# Substitutions at a nanobody interface with a response regulator

A helical glycine, with no side chain to shield its backbone, lies among the leucines, isoleucines and serines of this binding site. The target is a response regulator transcription factor from Methylomicrobium lacus, possibly just one domain, and the binder is a nanobody.

Target sequence: MDNECIVFLVDDNEVIRDSLSLSLRLAGFTIETYASGPDFLNAYGEYRPGCLLIDLHMPRMNGLEVQQELNRRNIQMPIIFMTGYGTAQDATASLKAGAVDFLIKPISGSILYARIHDALSQVCPTHTVPARRLQRK

Starting nanobody: QVQLQESGGGLVQPGGSLRLSCAASGSDIKDKEAGWYRQAPGKQREPVAISLDEDVNLYAEPVKGRFTISRDNAQNKVYLQMNSLKPEDTAVYYCWLLDWARRSRSWGQGTQVTVSS

This is the structural model for those sequences.
């Protein structure tokens, strides 16, 4: 029995978290949501295939600190940062530490879905990743 | 302050059609996510359709192929075209708008759709 390929969404804002999880579920992705870095890290435990979609600026433990902890645990998970704003320094630090992408909100839905699809395709069996969908053309 | 006003609900027979409209004021809908939820009596609110941007629309499975979400940025409106309506579609339909910059979602007071013989 194959493990599900999961998008892990970490954002301290309930409205953003609810809206993104809804749209990602409607697009066919399997989602787990967390309100904080520590909650995600405690629940994750051992490796489960997927990608991390995480807000950079959060209280107590920011997105870069979560990335650092995953690296310390030797967990090779694609990480996509999403933020309402960010600096060139934030983007450089995240990519240097191994993030696969750094996106500034608001993000086009088609761009976000393509980036998630590509990240999942790097680590998940093809049959567990939702096909890229175009709305009826 | 963002205000959303739905209209276009009503009583319709099974198989019929309705077009819901959501007029936004206090904010442009351009570059924002907009969508529709519905809530039937005694049930939890459930998603119906999302317009992520001008190019990407998403639909909940029960309405796929029957409902179409659209937007008119010039008139600042979001629409839900509902075709082939079923009694199970009976609900109050709520429009919403997500503002990424304010990290908030605004929603309207709802419009009743009743599908009955």
């Amino acid at each position: 029995m194959d493990n599900e390929c999961i998008v892990f969404l970490v954002d301290d804002n309930e409205v953003i978290r609810d809206s993104l999880s809804l749209s990602l579920r409607l697009a066919g992705f399997t989602i787990e949501t967390y309100a904080s870095g520590p909650d995600f890290l405690n629940a994750y435990g051992e490796y489960r295939p997927g990608c991390l979609l995480i807000d950079l600026h959060m209280p107590r433990m920011n997105g870069l600190e979560v990335q650092q902890e995953l690296n310390r645990r030797n967990i090779q998970m694609p990480i996509i940062f999403m933020t309402g704003y960010g600096t060139a320094q934030d983007a450089t630090a995240s990519l240097k530490a191994g993030a696969v992408d750094f996106l500034i909100k608001p993000i086009s839905g088609s761009i976000l879905y393509a980036r998630i699809h590509d990240a999942l395709s790097q680590v998940c069996p093809t049959h567990t990743v939702p096909a890229r969908r175009l709305q009826r053309k | 302050q963002v205000q959303l006003q739905e209209s276009g609900g009503g009583l319709v027979q099974p198989g019929g059609s309705l077009r819901l409209s959501c007029a936004a004021s206090g904010s442009d809908i351009k570059d924002k996510e907009a969508g529709w939820y519905r809530q039937a009596p005694g049930k939890q609110r459930e998603p119906v359709a999302i317009s992520l941007d001008e190019d990407v629309n998403l639909y909940a499975e029960p309405v796929k192929g029957r409902f179409t979400i659209s937007r008119d940025n010039a008139q600042n409106k979001v629409y839900l075209q509902m075709n082939s309506l079923k009694p199970e579609d009976t609900a109050v339909y709520y429009c919403w708008l997500l503002d990424w910059a304010r990290r908030s979602r605004s929603w309207g007071q709802g419009t009743q759709v009743t599908v009955s013989s």

All structures and outcomes here come from computation, with no experimental measurement. Numbering is sequential along each chain, not by an antibody scheme.

Initially, the binder's CDR2 loop covers target Leu22, Ser23, Leu26, Ala27, Gly109, Ser110 and Tyr113. In CDR3, Trp100 lies against target Ile16, Leu20, Met82 and Lys105. Each round alters binder residues in the parent, the best design so far.

## Round 1: D55R and Y59K

In CDR2, Asp55 grazes target Gln135, while Tyr59 brushes target Leu26 and Gln135. With both replaced, predicted affinity is lower. Arg55 skims target Gln135, Arg136 and Lys137, and Lys59 just reaches Gln135. Added positive charge may sit poorly beside this basic tail.

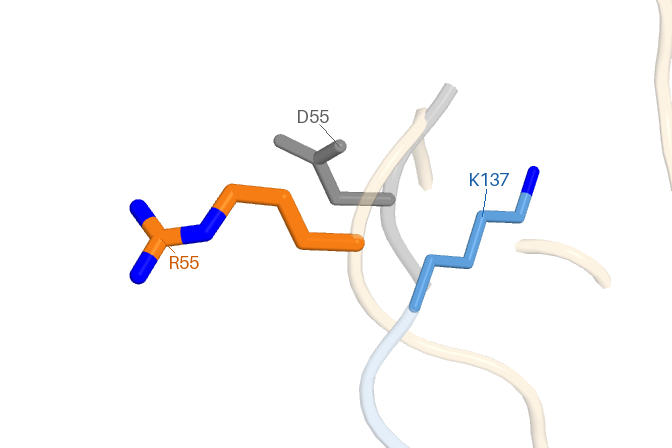
D55R near target Lys137, with the old side chain gray, the new one orange and target residues blue. Dashes in these pictures mark polar contacts in a single prediction; the text follows the consensus of the predictions, so the two can differ.

## Round 2: D55G and R103W

Asp55 is peripheral, whereas Arg103 in CDR3 contacts target Asn13 and Ile16 and hydrogen-bonds to Asn13 through its backbone. The pair is predicted to weaken binding greatly. No reliable complex emerges, so contacts cannot tell us whether glycine's flexibility or tryptophan's bulk is responsible.

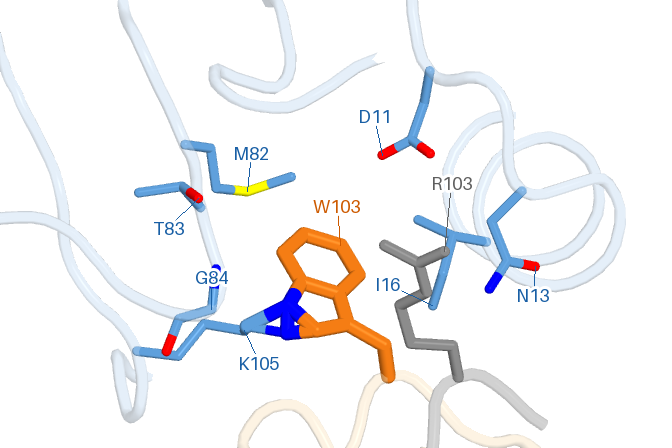
R103W with target Asn13, Ile16, Met82 and Lys105 among the surrounding residues.

## Round 3: Y59E and R105Y

Tyr59 touches the target only lightly, and the binder's Arg105, in CDR3, hydrogen-bonds to target Ser19. The modelled interface deteriorates. Glu59 grazes target Leu26, and Tyr105 meets target Val15 but drops the hydrogen bond. Target Ser19 now bonds to binder Glu33 and loses contact with binder Leu98. This rearrangement may be a poor trade, although binder Val56 gains contacts.

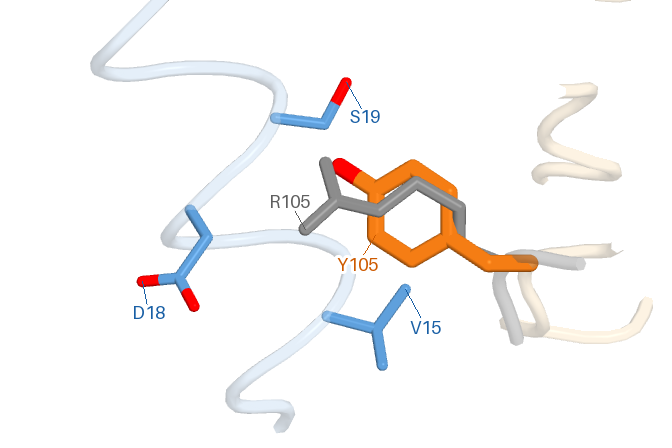
R105Y beside target Val15, Asp18 and Ser19.

## Round 4: E33Y and L98F

Glu33 in CDR1 scarcely reaches target Ser23, and Leu98 in CDR3 rests on target Ser19. Together, the substitutions are predicted to strengthen binding, and the variant becomes the parent.

Tyr33 lies against target Ser23 and Gly109, while Phe98 spans target Val15, Ile16 and Ser19. Binder Trp96 also reaches Ser19, and Arg105 contacts target Val15 and forms a salt bridge with Asp18. Some contacts with target Leu22 and Tyr113 disappear. The rings probably cover more nonpolar surface, but their contributions cannot be separated.

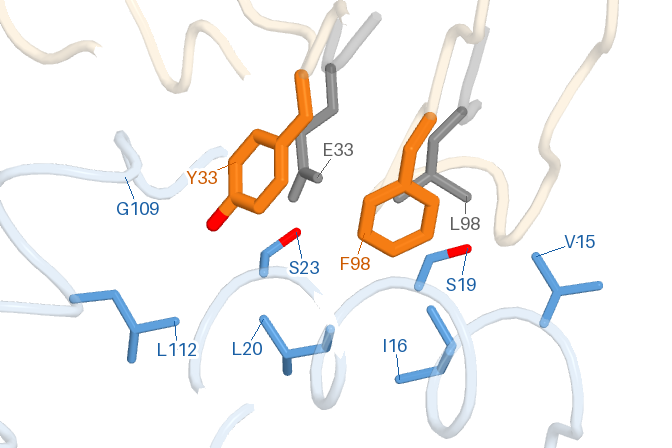
L98F and E33Y with target Val15, Ile16, Ser19, Ser23 and Gly109.

## Round 5: N57S

Asn57 in CDR2 skims target Arg133, Leu134 and Gln135. Predicted affinity is essentially unchanged, and the parent stays. Ser57 keeps only a faint contact with Arg133, suggesting that those glancing contacts contribute little.

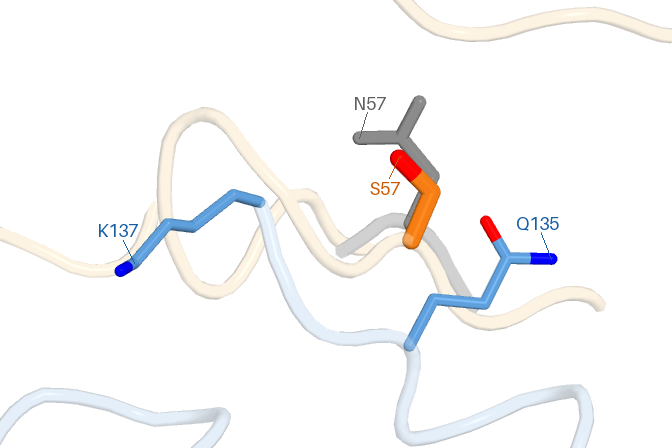
N57S near target Gln135 and Lys137.

## Round 6: D55Y and F98W

Asp55 lies loosely along target Gln135, Arg136 and Lys137, and Phe98 covers target Val15, Ile16 and Ser19. This combination is predicted to impair binding severely, and the nanobody cannot be placed with confidence. Tryptophan may be too large for the space phenylalanine fills, though losing the aspartate could also matter.

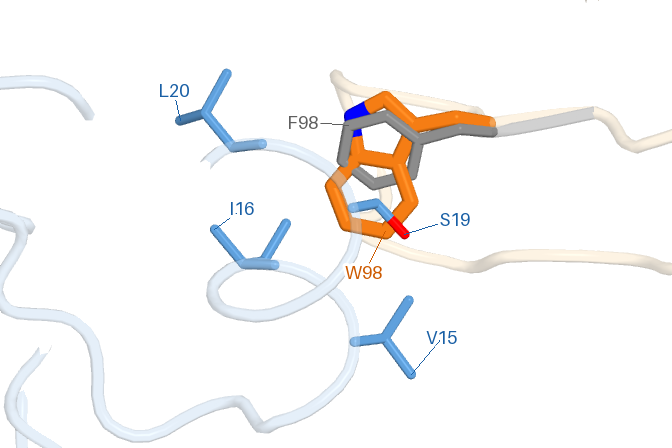
F98W laid onto the parent's pose, with target Val15, Ile16, Ser19 and Leu20.

## Round 7: L52D and Y59K

Leu52 in CDR2 sits against target Gly109, while Tyr59 brushes target Leu26, Arg133 and Gln135. Predicted affinity is far lower, with no dependable binding geometry. Burying a charge against glycine would plausibly be costly, but Y59K also appears in the lower-affinity prediction of round 1.

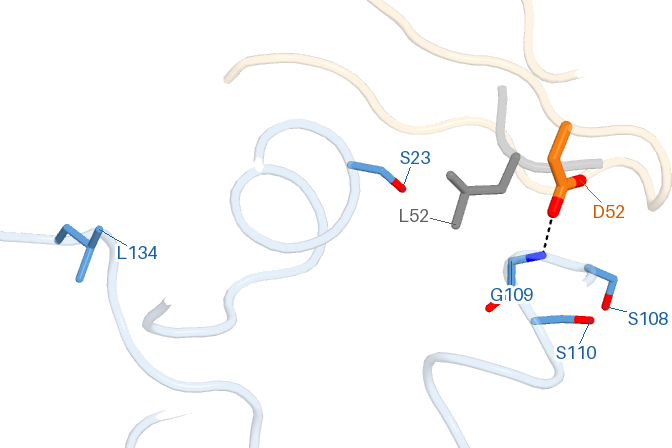
L52D near target Ser23, Gly109 and Ser110.

## Round 8: D28T and V56F

Asp28 in CDR1 has no persistent partner on the target, and Val56 in CDR2 touches target Ser110 and Leu134. The modelled interface improves, and both substitutions are carried forward.

Phe56 spreads across target Gly109, Ser110 and Tyr113. Binder Tyr33 leaves target Ser23 and hydrogen-bonds to the backbone of Ile107. A flat ring suits the surface over a glycine, and Thr28 makes no lasting contact, so Phe56 is the likelier contributor, though it is not tested alone.

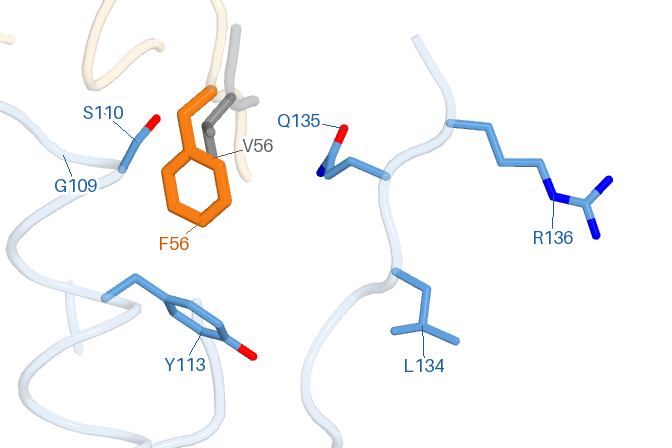
V56F with target Gly109, Ser110, Tyr113 and Leu134.

## Round 9: Y33E and D53S

Tyr33 hydrogen-bonds to the backbone of target Ile107. Asp53, in CDR2, bonds to the backbone of target Gly109 and Ser110 and to the Ser110 side chain. Replacing both is predicted to weaken binding sharply.

Glu33 hardly reaches target Ser23, Ser53 holds no stable contact, and CDR3 loses several contacts. Those with target Leu22 and Tyr113 that vanished in round 4 return, but apparently cannot make up for the lost hydrogen bonds.

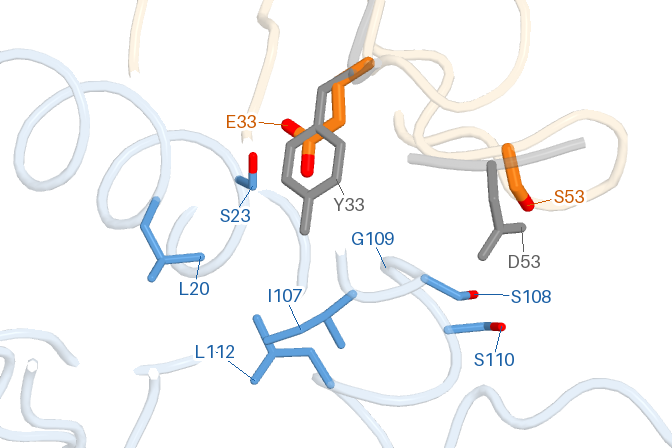
Y33E and D53S with target Ser23, Ile107, Gly109 and Ser110.

## Round 10: Y59E and S104P

Tyr59 grazes target Leu26, and Ser104 in CDR3 grazes target Val15. Here the modelled interface deteriorates markedly. Glu59 has no regular contact, and Pro104 remains marginal, so direct contacts explain little. Proline may distort CDR3, since binder Trp96 leaves target Ser19 and Arg103 leaves target Ile16.

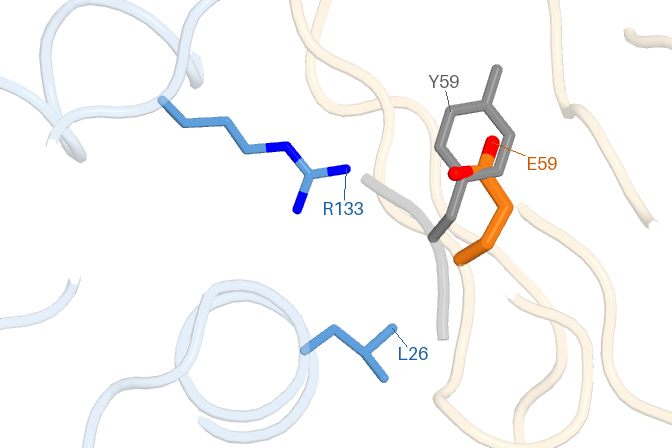
Y59E near target Leu26 and Arg133.

## Round 11: L58I

Leu58 in CDR2 nestles against target Leu26 and Ala27. With isoleucine, the modelled interface is about as good as before, and the parent is retained. Ile58 keeps both contacts and adds target Ser23, while binder Tyr33 reaches target Leu20. This nonpolar patch seems to accept either isomer.

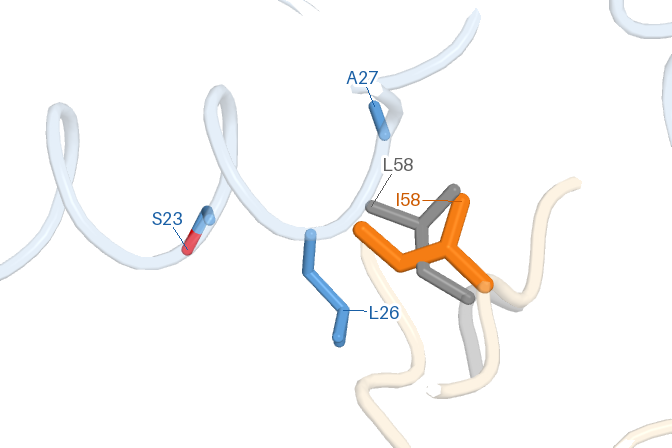
L58I against target Ser23, Leu26 and Ala27.

## Round 12: L52R and R103K

Leu52 covers target Gly109, and Arg103 lies along target Asn13 and Ile16. Predicted affinity is much lower, and no trustworthy pose is found. As in round 7, a charge replaces Leu52, which hints that this position needs a nonpolar side chain. Both rounds, however, include a second substitution.

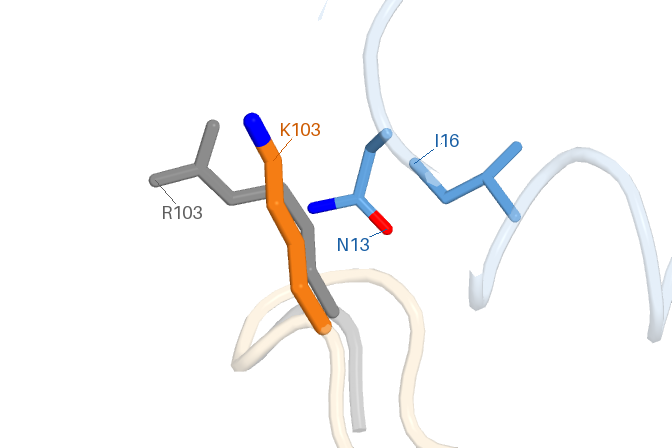
R103K laid onto the parent's pose, beside target Asn13 and Ile16.

## Round 13: F56S and L58N

Phe56 covers target Gly109, Ser110 and Tyr113, next to Leu58 on target Leu26 and Ala27. The two polar replacements are predicted to impair binding substantially.

Ser56 hydrogen-bonds to the backbone of target Gly109 and Ser110, and Asn58 to target Ser23 and Tyr113, while binder Asp53 loses its bond to the Ser110 side chain. Polar groups must give up water to form such bonds, so the new ones probably fail to repay the lost hydrophobic burial.

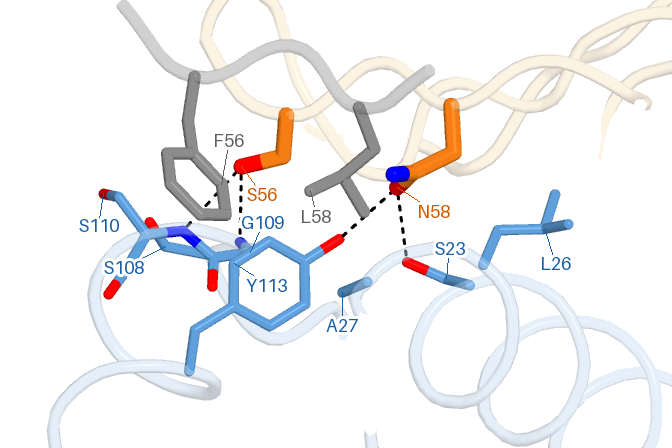
F56S and L58N with target Ser23, Leu26, Gly109, Ser110 and Tyr113.

## Round 14: D53N and W100F

Asp53 hydrogen-bonds to target Gly109 and Ser110, while Trp100 contacts target Ile16, Leu20, Met82, Lys105, Pro106 and Ile107. With both exchanged, predicted affinity is far lower and the pose becomes uncertain. Although both substitutions look conservative, asparagine removes a charge and phenylalanine fills less of the pocket. Either could account for the result.

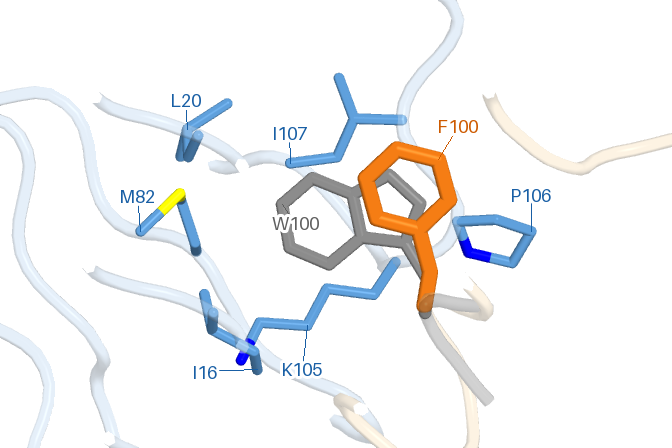
W100F laid onto the parent's pose, among target Ile16, Leu20, Met82, Lys105, Pro106 and Ile107.

## Round 15: R103E

Arg103 rests against target Asn13 and Ile16. Reversing its charge is predicted to improve binding, and the substitution is kept. Glu103 retains the Ile16 contact, hydrogen-bonds to Asn13 and forms a salt bridge with target Lys105, while binder Tyr33 gains target Leu20. This gain belongs to a single substitution, and probably reflects placing an opposite charge near the lysine.

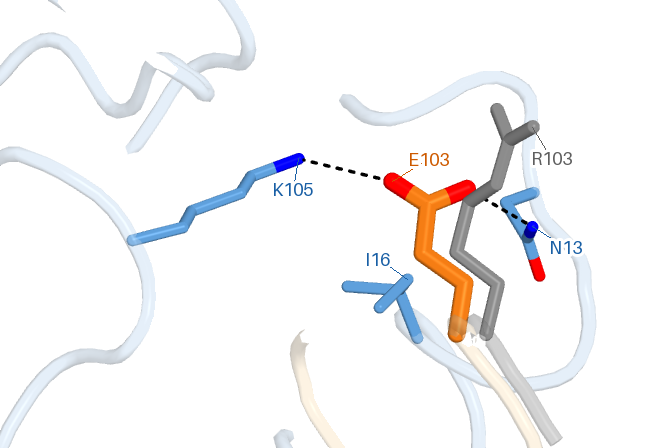
R103E with target Asn13, Ile16 and Lys105.

## The resulting design

The best design combines D28T, E33Y, V56F, L98F and R103E. Its predicted affinity is much higher than that of the starting nanobody, and its interface is modelled with confidence.

Final sequence: QVQLQESGGGLVQPGGSLRLSCAASGSTIKDKYAGWYRQAPGKQREPVAISLDEDFNLYAEPVKGRFTISRDNAQNKVYLQMNSLKPEDTAVYYCWLFDWARESRSWGQGTQVTVSS

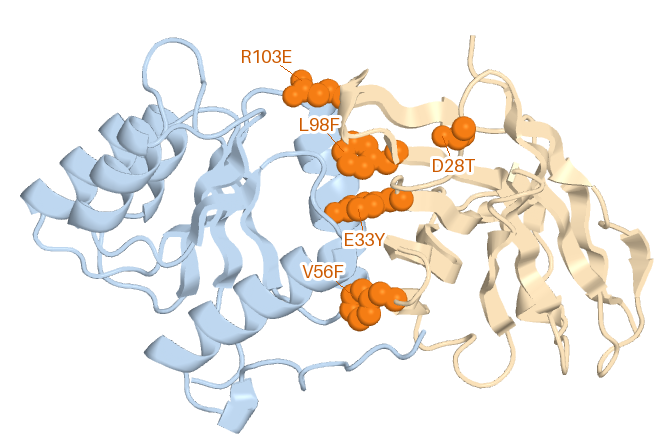
The final complex, with the target pale blue, the binder pale orange and side chains that differ from the start shown as orange spheres.

## What this target wants from a binder

The predictions favor aromatic coverage: binder Phe98 over target Val15 and Ile16, Trp100 between target Ile16, Leu20 and Ile107, and Tyr33 and Phe56 around target Gly109. They also favor leucine at binder position 52 and leucine or isoleucine at 58, while framework Tyr37 and Pro47 cover target Leu22 and Leu26.

The preferred polar contacts are specific. Binder Tyr33 and Trp100 hydrogen-bond to the backbone of target Ile107, and Asp53 bonds to target Ser110. Binder Glu103 pairs with target Lys105, and binder Arg105 with target Asp18. Position 57 tolerates serine.

The models argue against charge at binder position 52, small polar residues at 56 and 58, tryptophan at 98 or 103, proline at 104, and replacing Asp53 or Trp100. Variants altering Asp55 or Tyr59 also fare worse, despite those residues' light contacts in the parents. All these warnings come from paired substitutions, so each is tentative for any one position.